# Substitutions in a minibinder against a SnoaL-like protein

The target was a SnoaL-like domain-containing protein from Actinomycetes, and the binder had 65 residues. All structures and outcomes here are model predictions, not measurements, and real binding may differ.

Target sequence: MTIKQLTLHAFQEFANGNLEPLRPLLHENFVEHNPNNPSGRDAFIESIAQAPVAAAELTLHRVIADDTHVVVHYLMTTPGTTQSVVDIWRFENHQIVEHWDVVQQL

Starting design: MSEEFEEIRARLLSIRERTEPGDIVIVRFTSDSGEPSPAYQLEIAEMTDEEIEAQAEEIYRELYE

Here is the predicted structure of the unmutated complex.
């Protein structure tokens, strides 16, 4: 699977409430650059399980990838709130090693 | 039509209204008992009313069959 396909699969499994596929996908020493999220594979998984994205309707506008990065531009919709999100995932050896995001409140 | 079916259909129509061609929507539906469906991956912006109806029937069966 390409890193683009791995990322899309992770979004689908996360939407099913299944976080187990994420564990091997994230590098143990995964680095998060958003100060509101923890670095480290296990801490990150626990954090997103409780984040608004876990209960949101997701509208994926575009997924763009090169050899090492995947960018997902999507809407995250919850009651009364819509956010436009850009996630940037960096991969090494088919594992996610870094994440950045940009969030625009709509 | 049942209230449960109509709720599913109404939500799908609302989602279609909010999306553009090419968008992929990932969404789950929940039964009255709180049991969730699998996540659906939908390219819904260009679905006809008939296709919406068929999708609603599939989701209804998943939740309530």
């Amino acid at each position: 699977m390409t890193i683009k396909q791995l990322t899309l699969h992770a979004f689908q499994e996360f939407a099913n409430g299944n976080l187990e596929p994420l564990r091997p996908l994230l590098h143990e020493n995964f680095v998060e650059h958003n100060p509101n999220n923890p670095s480290g594979r296990d801490a990150f998984i626990e954090s997103i399980a409780q984040a608004p994205v876990a209960a949101a309707e997701l509208t994926l506008h575009r997924v763009i990838a090169d050899d090492t990065h995947v960018v997902v531009h999507y809407l995250m919709t919850t009651p009364g709130t819509t956010q436009s999100v850009v996630d940037i995932w960096r991969f090494e050896n088919h594992q996610i090693v870094e994440h950045w995001d940009v969030v625009q409140q709509l | 039509m049942s209230e449960e079916f109509e709720e599913i259909r109404a939500r799908l129509l609302s989602i279609r209204e909010r999306t553009e061609p090419g968008d992929i929507v990932i969404v789950r539906f929940t039964s009255d008992s709180g049991e969730p469906s699998p996540a659906y991956q939908l390219e819904i912006a260009e679905m006809t009313d008939e296709e919406i109806e068929a999708q609603a029937e599939e989701i209804y069966r998943e939740l309530y069959e």

The binder's first strand lay along a target strand, with backbone hydrogen bonds from Ile24 to target Leu60 and from Ile26 to target Leu58. On that same target strand, binder Ile15, Arg18, Val25 and Val27 met Glu57, and binder Asp23 met Thr59 and His61. Binder Ile26, Arg28 and Ala39 touched a neighboring target helix.

Every substitution was in the binder. Each mutant was built from and compared with the reference, the best design up to that point.

## Aspartate 23 to tryptophan

Predicted binding was far weaker with tryptophan. In the loop before the first strand, Asp23 had packed on target Thr59 and hydrogen-bonded to His61. The mutant could not be placed confidently, perhaps because a bulky indole cannot stand in for a small hydrogen-bond acceptor.

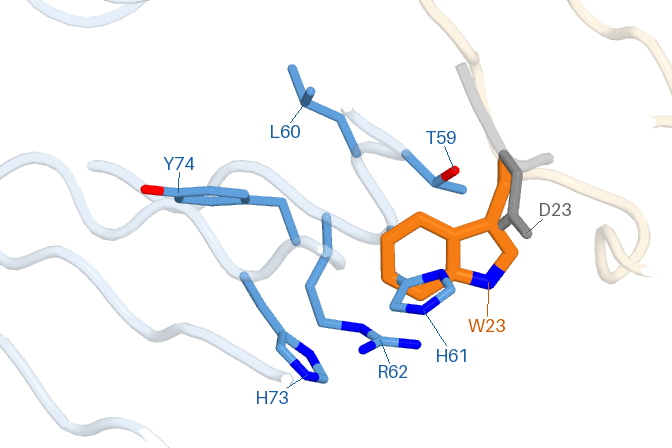
Aspartate 23 to tryptophan, overlaid on the reference pose near target Thr59 and His61, with the old side chain gray, the new one orange and target residues blue. Each close-up shows one of several predicted models, with close polar atoms joined by dashes; only those that persist from model to model count as bonds in the text.

## Glutamine 41 to glutamate

This mutant ranked far lower. Gln41, on the second strand, had only grazed target Gln12, yet glutamate left no reliable pose. The shapes are nearly identical, so the negative charge was the likely problem.

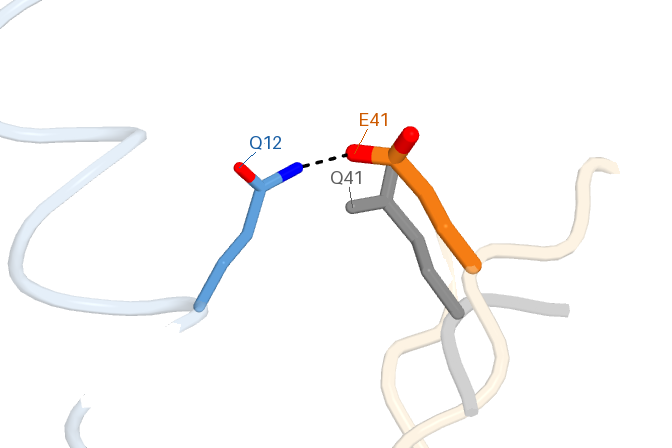
Glutamine 41 to glutamate, beside target Gln12.

## Isoleucine 24 to phenylalanine and arginine 28 to phenylalanine

Together these were predicted to diminish binding sharply. Ile24 had paired with target Leu60, while Arg28 had packed on target Ala15 and Asn16 and hydrogen-bonded to their backbone. No convincing complex emerged. Phenylalanine's ring cannot donate such bonds, but either substitution could have been responsible.

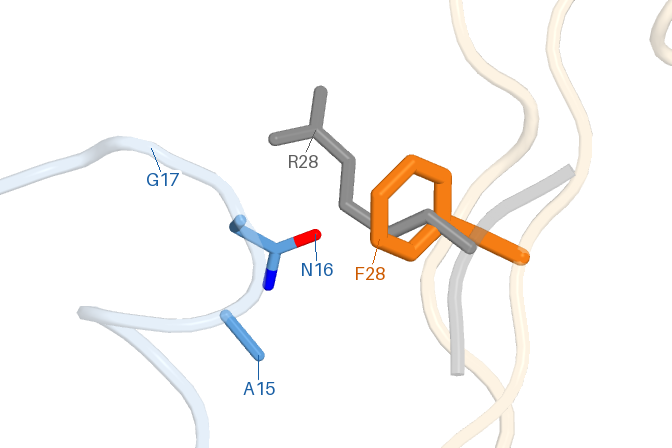
Arginine 28 to phenylalanine, overlaid on the reference pose near target Ala15 and Asn16.

## Isoleucine 59 to valine

Predicted affinity was higher, and this mutant became the reference. Neither side chain at this position in the binder's second helix made lasting contact with the target, so the contacts did not explain the gain.

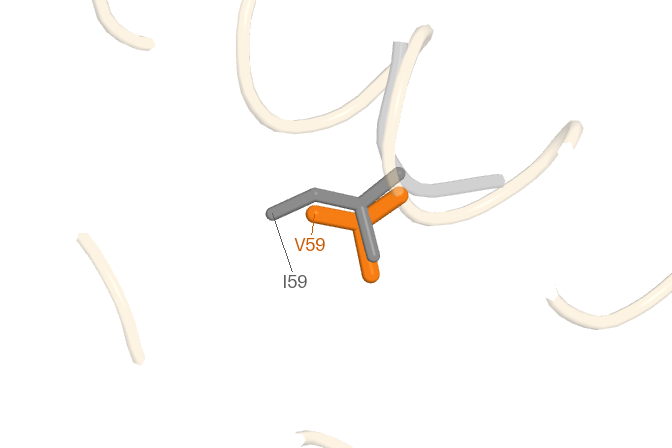
Isoleucine 59 to valine, with no target residue close enough to draw.

## Glutamine 41 to methionine

Methionine was predicted to boost binding and was carried forward. It packed against target Gln12, which glutamine had barely reached, and binder Ile26 gained packing on target Leu58. Alongside the glutamate result, this suggested a site suited to an uncharged, flexible, hydrophobic side chain.

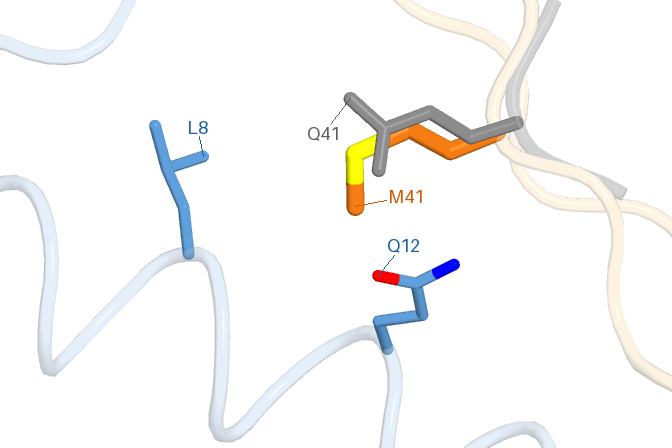
Glutamine 41 to methionine, near target Leu8 and Gln12.

## Arginine 28 to glutamine

The mutant ranked lower. In the reference, Arg28 hydrogen-bonded to the backbone of target Ala15 and packed on Asn16, whereas glutamine only brushed both. It was probably too short to make that bond, and nothing else supplied it.

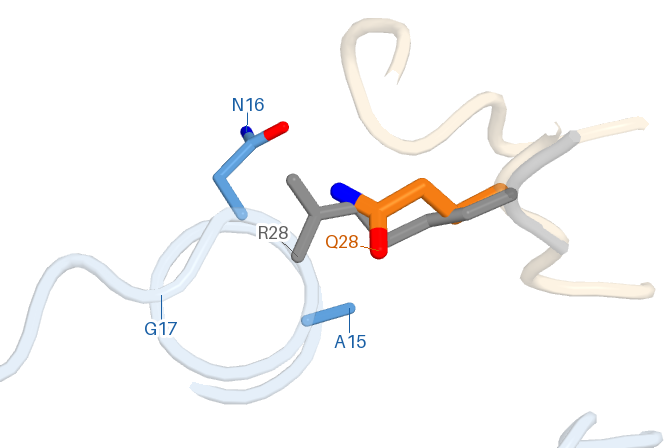
Arginine 28 to glutamine, near target Ala15 and Asn16.

## Glutamate 3 to alanine

Predicted binding was essentially unchanged, so the reference stayed. Neither residue at this early position in the first helix engaged the target.

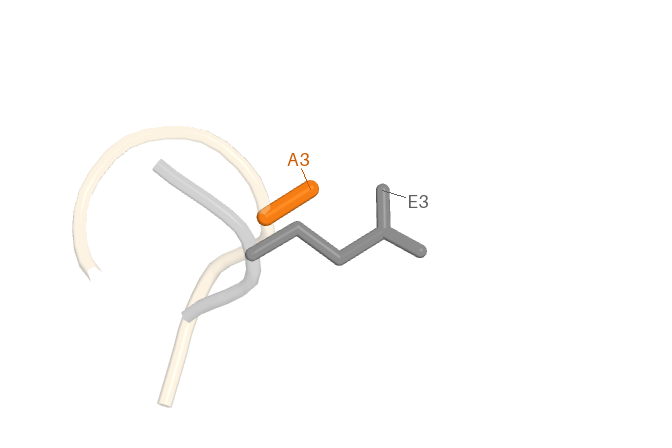
Glutamate 3 to alanine, with no target residue nearby.

## Aspartate 23 to glutamate and valine 27 to isoleucine

This pair ranked about level with the reference and was not kept. Glu23 preserved the hydrogen bond to target His61 and the packing on Thr59, and added packing on His61. Ile27 rested on target Glu57 as valine had. Binder Ile24 also gained packing on target Leu8 and Leu60, without net benefit. Both substitutions conserved their chemistry, which may explain the tolerance.

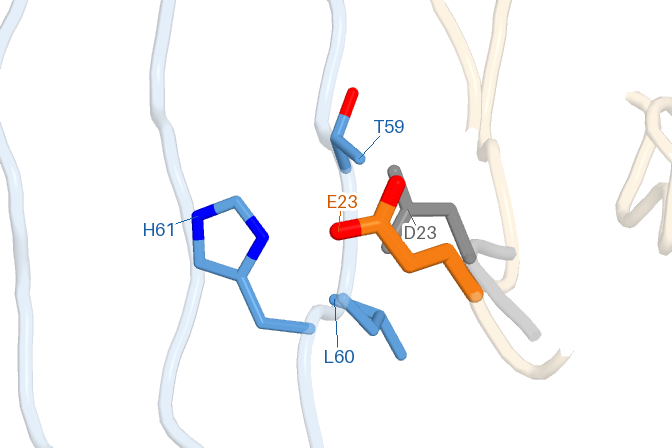
Aspartate 23 to glutamate, beside target Thr59 and His61.

## Alanine 39 to valine

By the model, this mutant was much less likely to bind. Ala39, in a loop, had packed on target Ala15 and Asn16 while its backbone hydrogen-bonded to Asn16. Valine gave no dependable pose, suggesting that the loop lay too close to the target helix to admit a branched side chain.

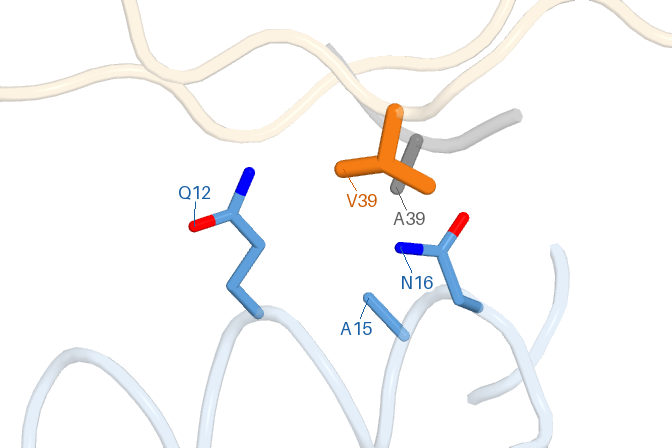
Alanine 39 to valine, near target Gln12, Ala15 and Asn16.

## Arginine 18 to glutamine

Predicted affinity was far lower. From the first helix, Arg18 had formed a salt bridge with target Glu57. Shorter and neutral, glutamine held no contact with the target, pointing to a need for charge, reach or both.

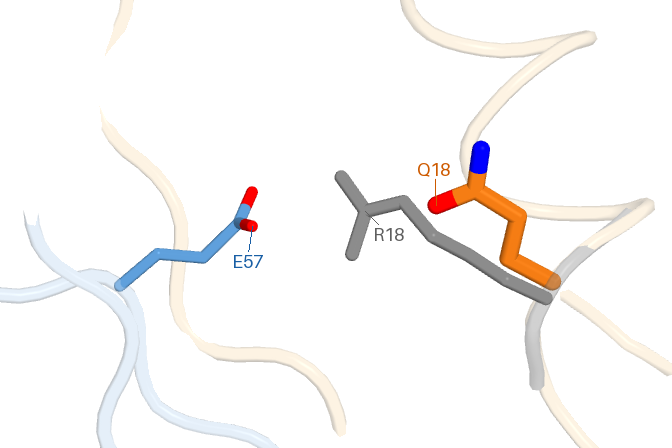
Arginine 18 to glutamine, with target Glu57.

## Arginine 28 to tyrosine and proline 38 to arginine

The double mutant ranked far below the reference. Tyr28 lost arginine's hydrogen bond to target Ala15 and its packing on Asn16, merely skimming Ala15 and Ala55. In the loop, Arg38 touched target Asn16 as lightly as proline had. The lost bond echoed the glutamine 28 mutant, though removing proline may also have loosened the loop.

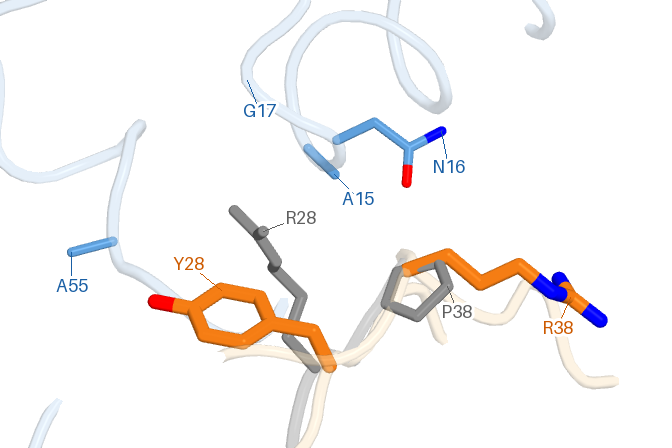
Arginine 28 to tyrosine and proline 38 to arginine, near target Ala15, Asn16 and Ala55.

## Isoleucine 26 to asparagine and alanine 39 to phenylalanine

Predicted binding became much weaker, and the pose was uncertain. Ile26 had packed on target Phe11, Leu58 and Leu60, a hydrophobic patch ill suited to polar asparagine. Phenylalanine added bulk where Ala39 had sat against the target helix. Either could have caused the drop.

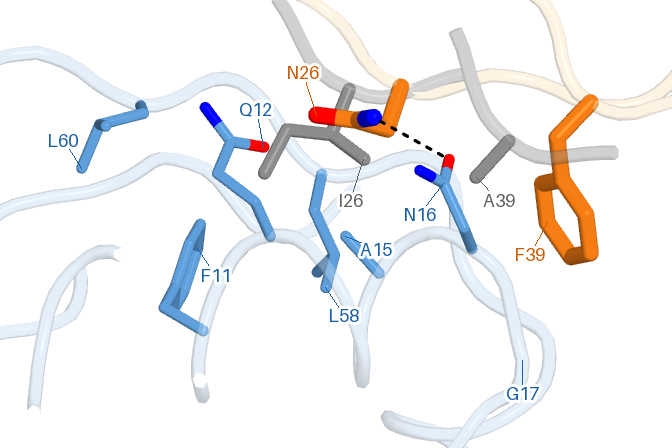
Isoleucine 26 to asparagine and alanine 39 to phenylalanine, near target Phe11, Ala15, Asn16, Leu58 and Leu60.

## Glutamate 35 to lysine

Reversing this charge left predicted affinity about the same, and the reference stood. Neither side chain at this loop position had a steady partner on the target.

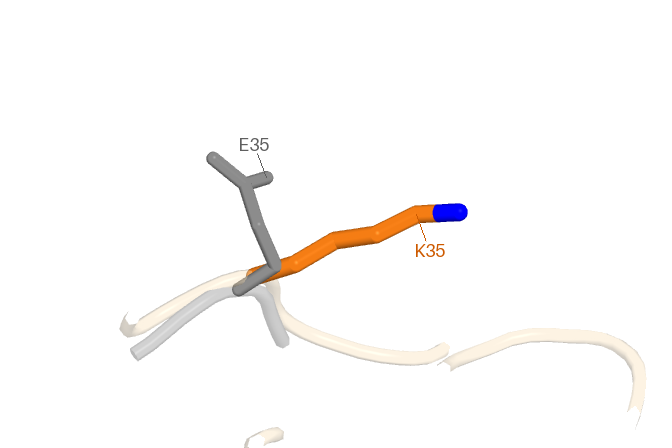
Glutamate 35 to lysine, with no target residue in range.

## Arginine 28 to valine and proline 36 to arginine

This mutant ranked higher and became the reference. Val28 gave up arginine's contacts with target Ala15 and Asn16 but formed a backbone hydrogen bond with target Ala56, extending the strand pairing. Pro36 had made no stable contact, whereas Arg36 reached from its loop to the backbone of target Ala15 and Ala54.

Arginine at 36 thus appeared to take over the bond to Ala15, while valine, which favors strands, may have helped the pairing. Neither substitution was tried alone, so the credit belonged to the pair.

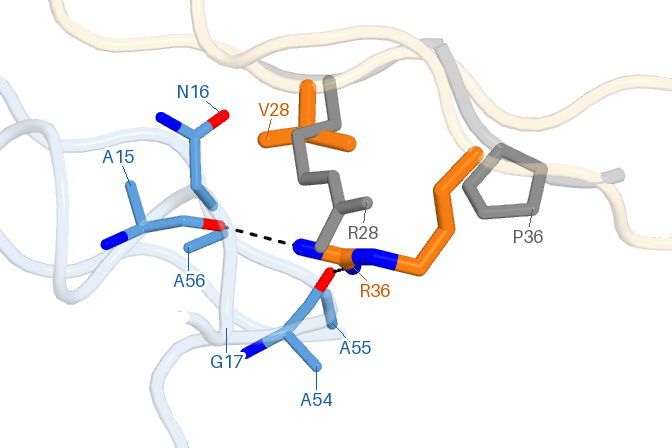
Arginine 28 to valine and proline 36 to arginine, near target Ala15, Ala54 and Ala56.

## Valine 25 to alanine and alanine 39 to methionine

These substitutions were predicted to diminish binding greatly, and the model found no secure placement. In the reference, Val25 only lightly touched target Glu57, Leu58 and Thr59, while Ala39 packed on the target helix and hydrogen-bonded through its backbone to Gln12 and Asn16. Crowding at 39 would fit the valine result there, although Ala25 may also have weakened the binder's strand.

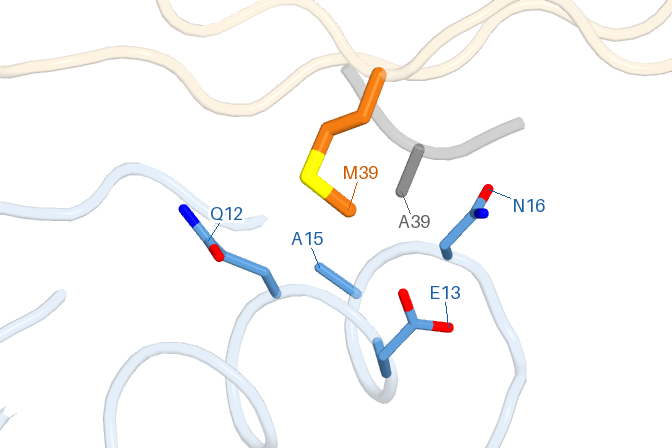
Alanine 39 to methionine, near target Gln12, Ala15 and Asn16.

## Isoleucine 26 to leucine and valine 28 to arginine

The mutant ranked much lower. Leu26 kept the hydrophobic contacts and the backbone bond to target Leu58, trading target Gln12 for Ala15. Arg28 bonded to the backbone of target Asn16, but the pairing with Ala56 vanished. Binder Arg36 lost its bonds to target Ala15 and Ala54, and a salt bridge present in the reference, from binder Arg11 to target Glu57, also broke. New packing by binder Val25 on target Glu57 and Thr59 did not compensate. Arg28 and Arg36 may have competed for space, but leucine could also have contributed.

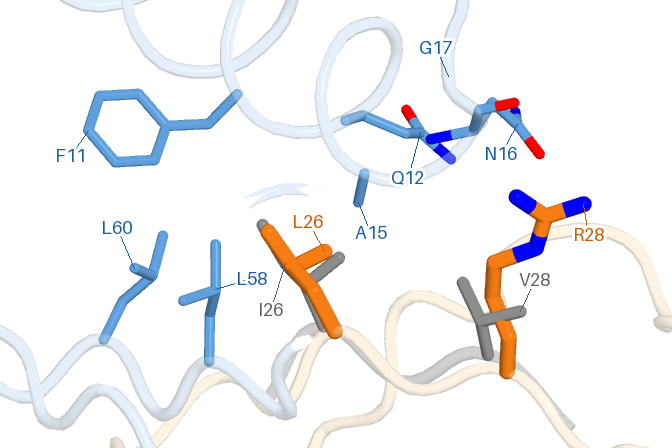
Isoleucine 26 to leucine and valine 28 to arginine, near target Phe11, Ala15, Asn16 and Leu58.

## Aspartate 23 to tyrosine and isoleucine 26 to tyrosine

With both tyrosines, the design was far less likely to bind, by the model, and had no trustworthy pose. One replaced the carboxylate bonded to target His61, recalling the tryptophan mutant. The other brought a large ring and a hydroxyl to the patch around target Phe11. Their effects could not be separated.

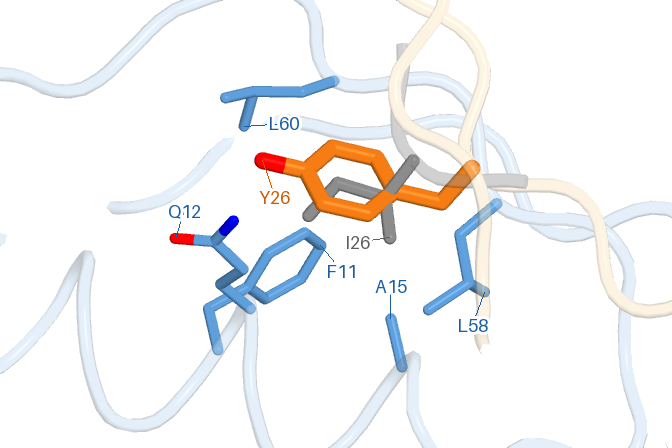
Isoleucine 26 to tyrosine, near target Phe11, Leu58 and Leu60.

## Isoleucine 24 to alanine

Predicted affinity fell steeply, even though the backbone bond to target Leu60 survived. Binder Met41 lost the packing on target Leu8 that it had in the reference, while binder Val25 gained packing on target Thr59. The isoleucine side chain may have supported the strand and its neighbors, an indirect role that alanine could not fill.

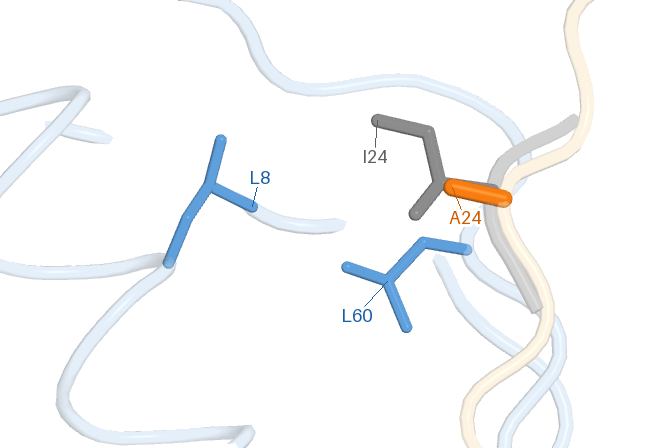
Isoleucine 24 to alanine, near target Leu8 and Leu60.

## Arginine 18 to histidine

Histidine made predicted binding far weaker. The salt bridge to target Glu57 disappeared, along with the contacts that binder Arg11 and Ile15 made there, and binder Arg36 lost its bond to target Ala54. Like glutamine, histidine is shorter than arginine and mostly neutral, so Arg18 probably held the first helix against Glu57.

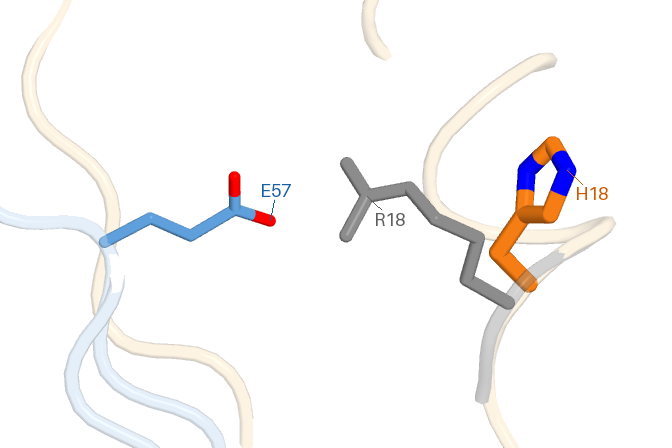
Arginine 18 to histidine, with target Glu57.

## The final design

The best design carried isoleucine 59 to valine, glutamine 41 to methionine, arginine 28 to valine and proline 36 to arginine. It ranked far higher than the starting design, and its interface was predicted with confidence.

Final sequence: MSEEFEEIRARLLSIRERTEPGDIVIVVFTSDSGERSPAYMLEIAEMTDEEIEAQAEEVYRELYE

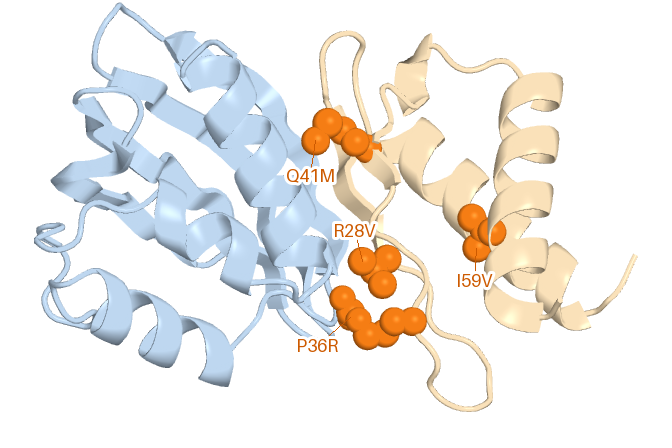
The final complex, with the target pale blue, the binder pale orange and side chains that differ from the start as orange spheres.

## What this target wants from a binder

The predictions favored a binder strand pairing through positions 24, 26 and 28 with target Leu60, Leu58 and Ala56. They favored isoleucine at 24 and at 26, the latter covering target Phe11, Leu58 and Leu60. Valine at 28 was preferred in combination with arginine at 36, which bonded to the backbone of target Ala15 and Ala54.

Along the target strand, the model favored a long, positive side chain at binder position 18 for Glu57, accompanied by Arg11 and Ile15, and an acidic residue at 23 for His61. Against the target helix, it favored a small alanine at 39 and a methionine at 41 that packed on Leu8 and Gln12.

The predictions argued against enlarging position 39, shrinking 24, removing the arginine at 18 or putting a negative charge at 41. Every mutant with an aromatic residue at 23, 24, 26 or 28 also ranked far lower, though only tryptophan at 23 was tried alone.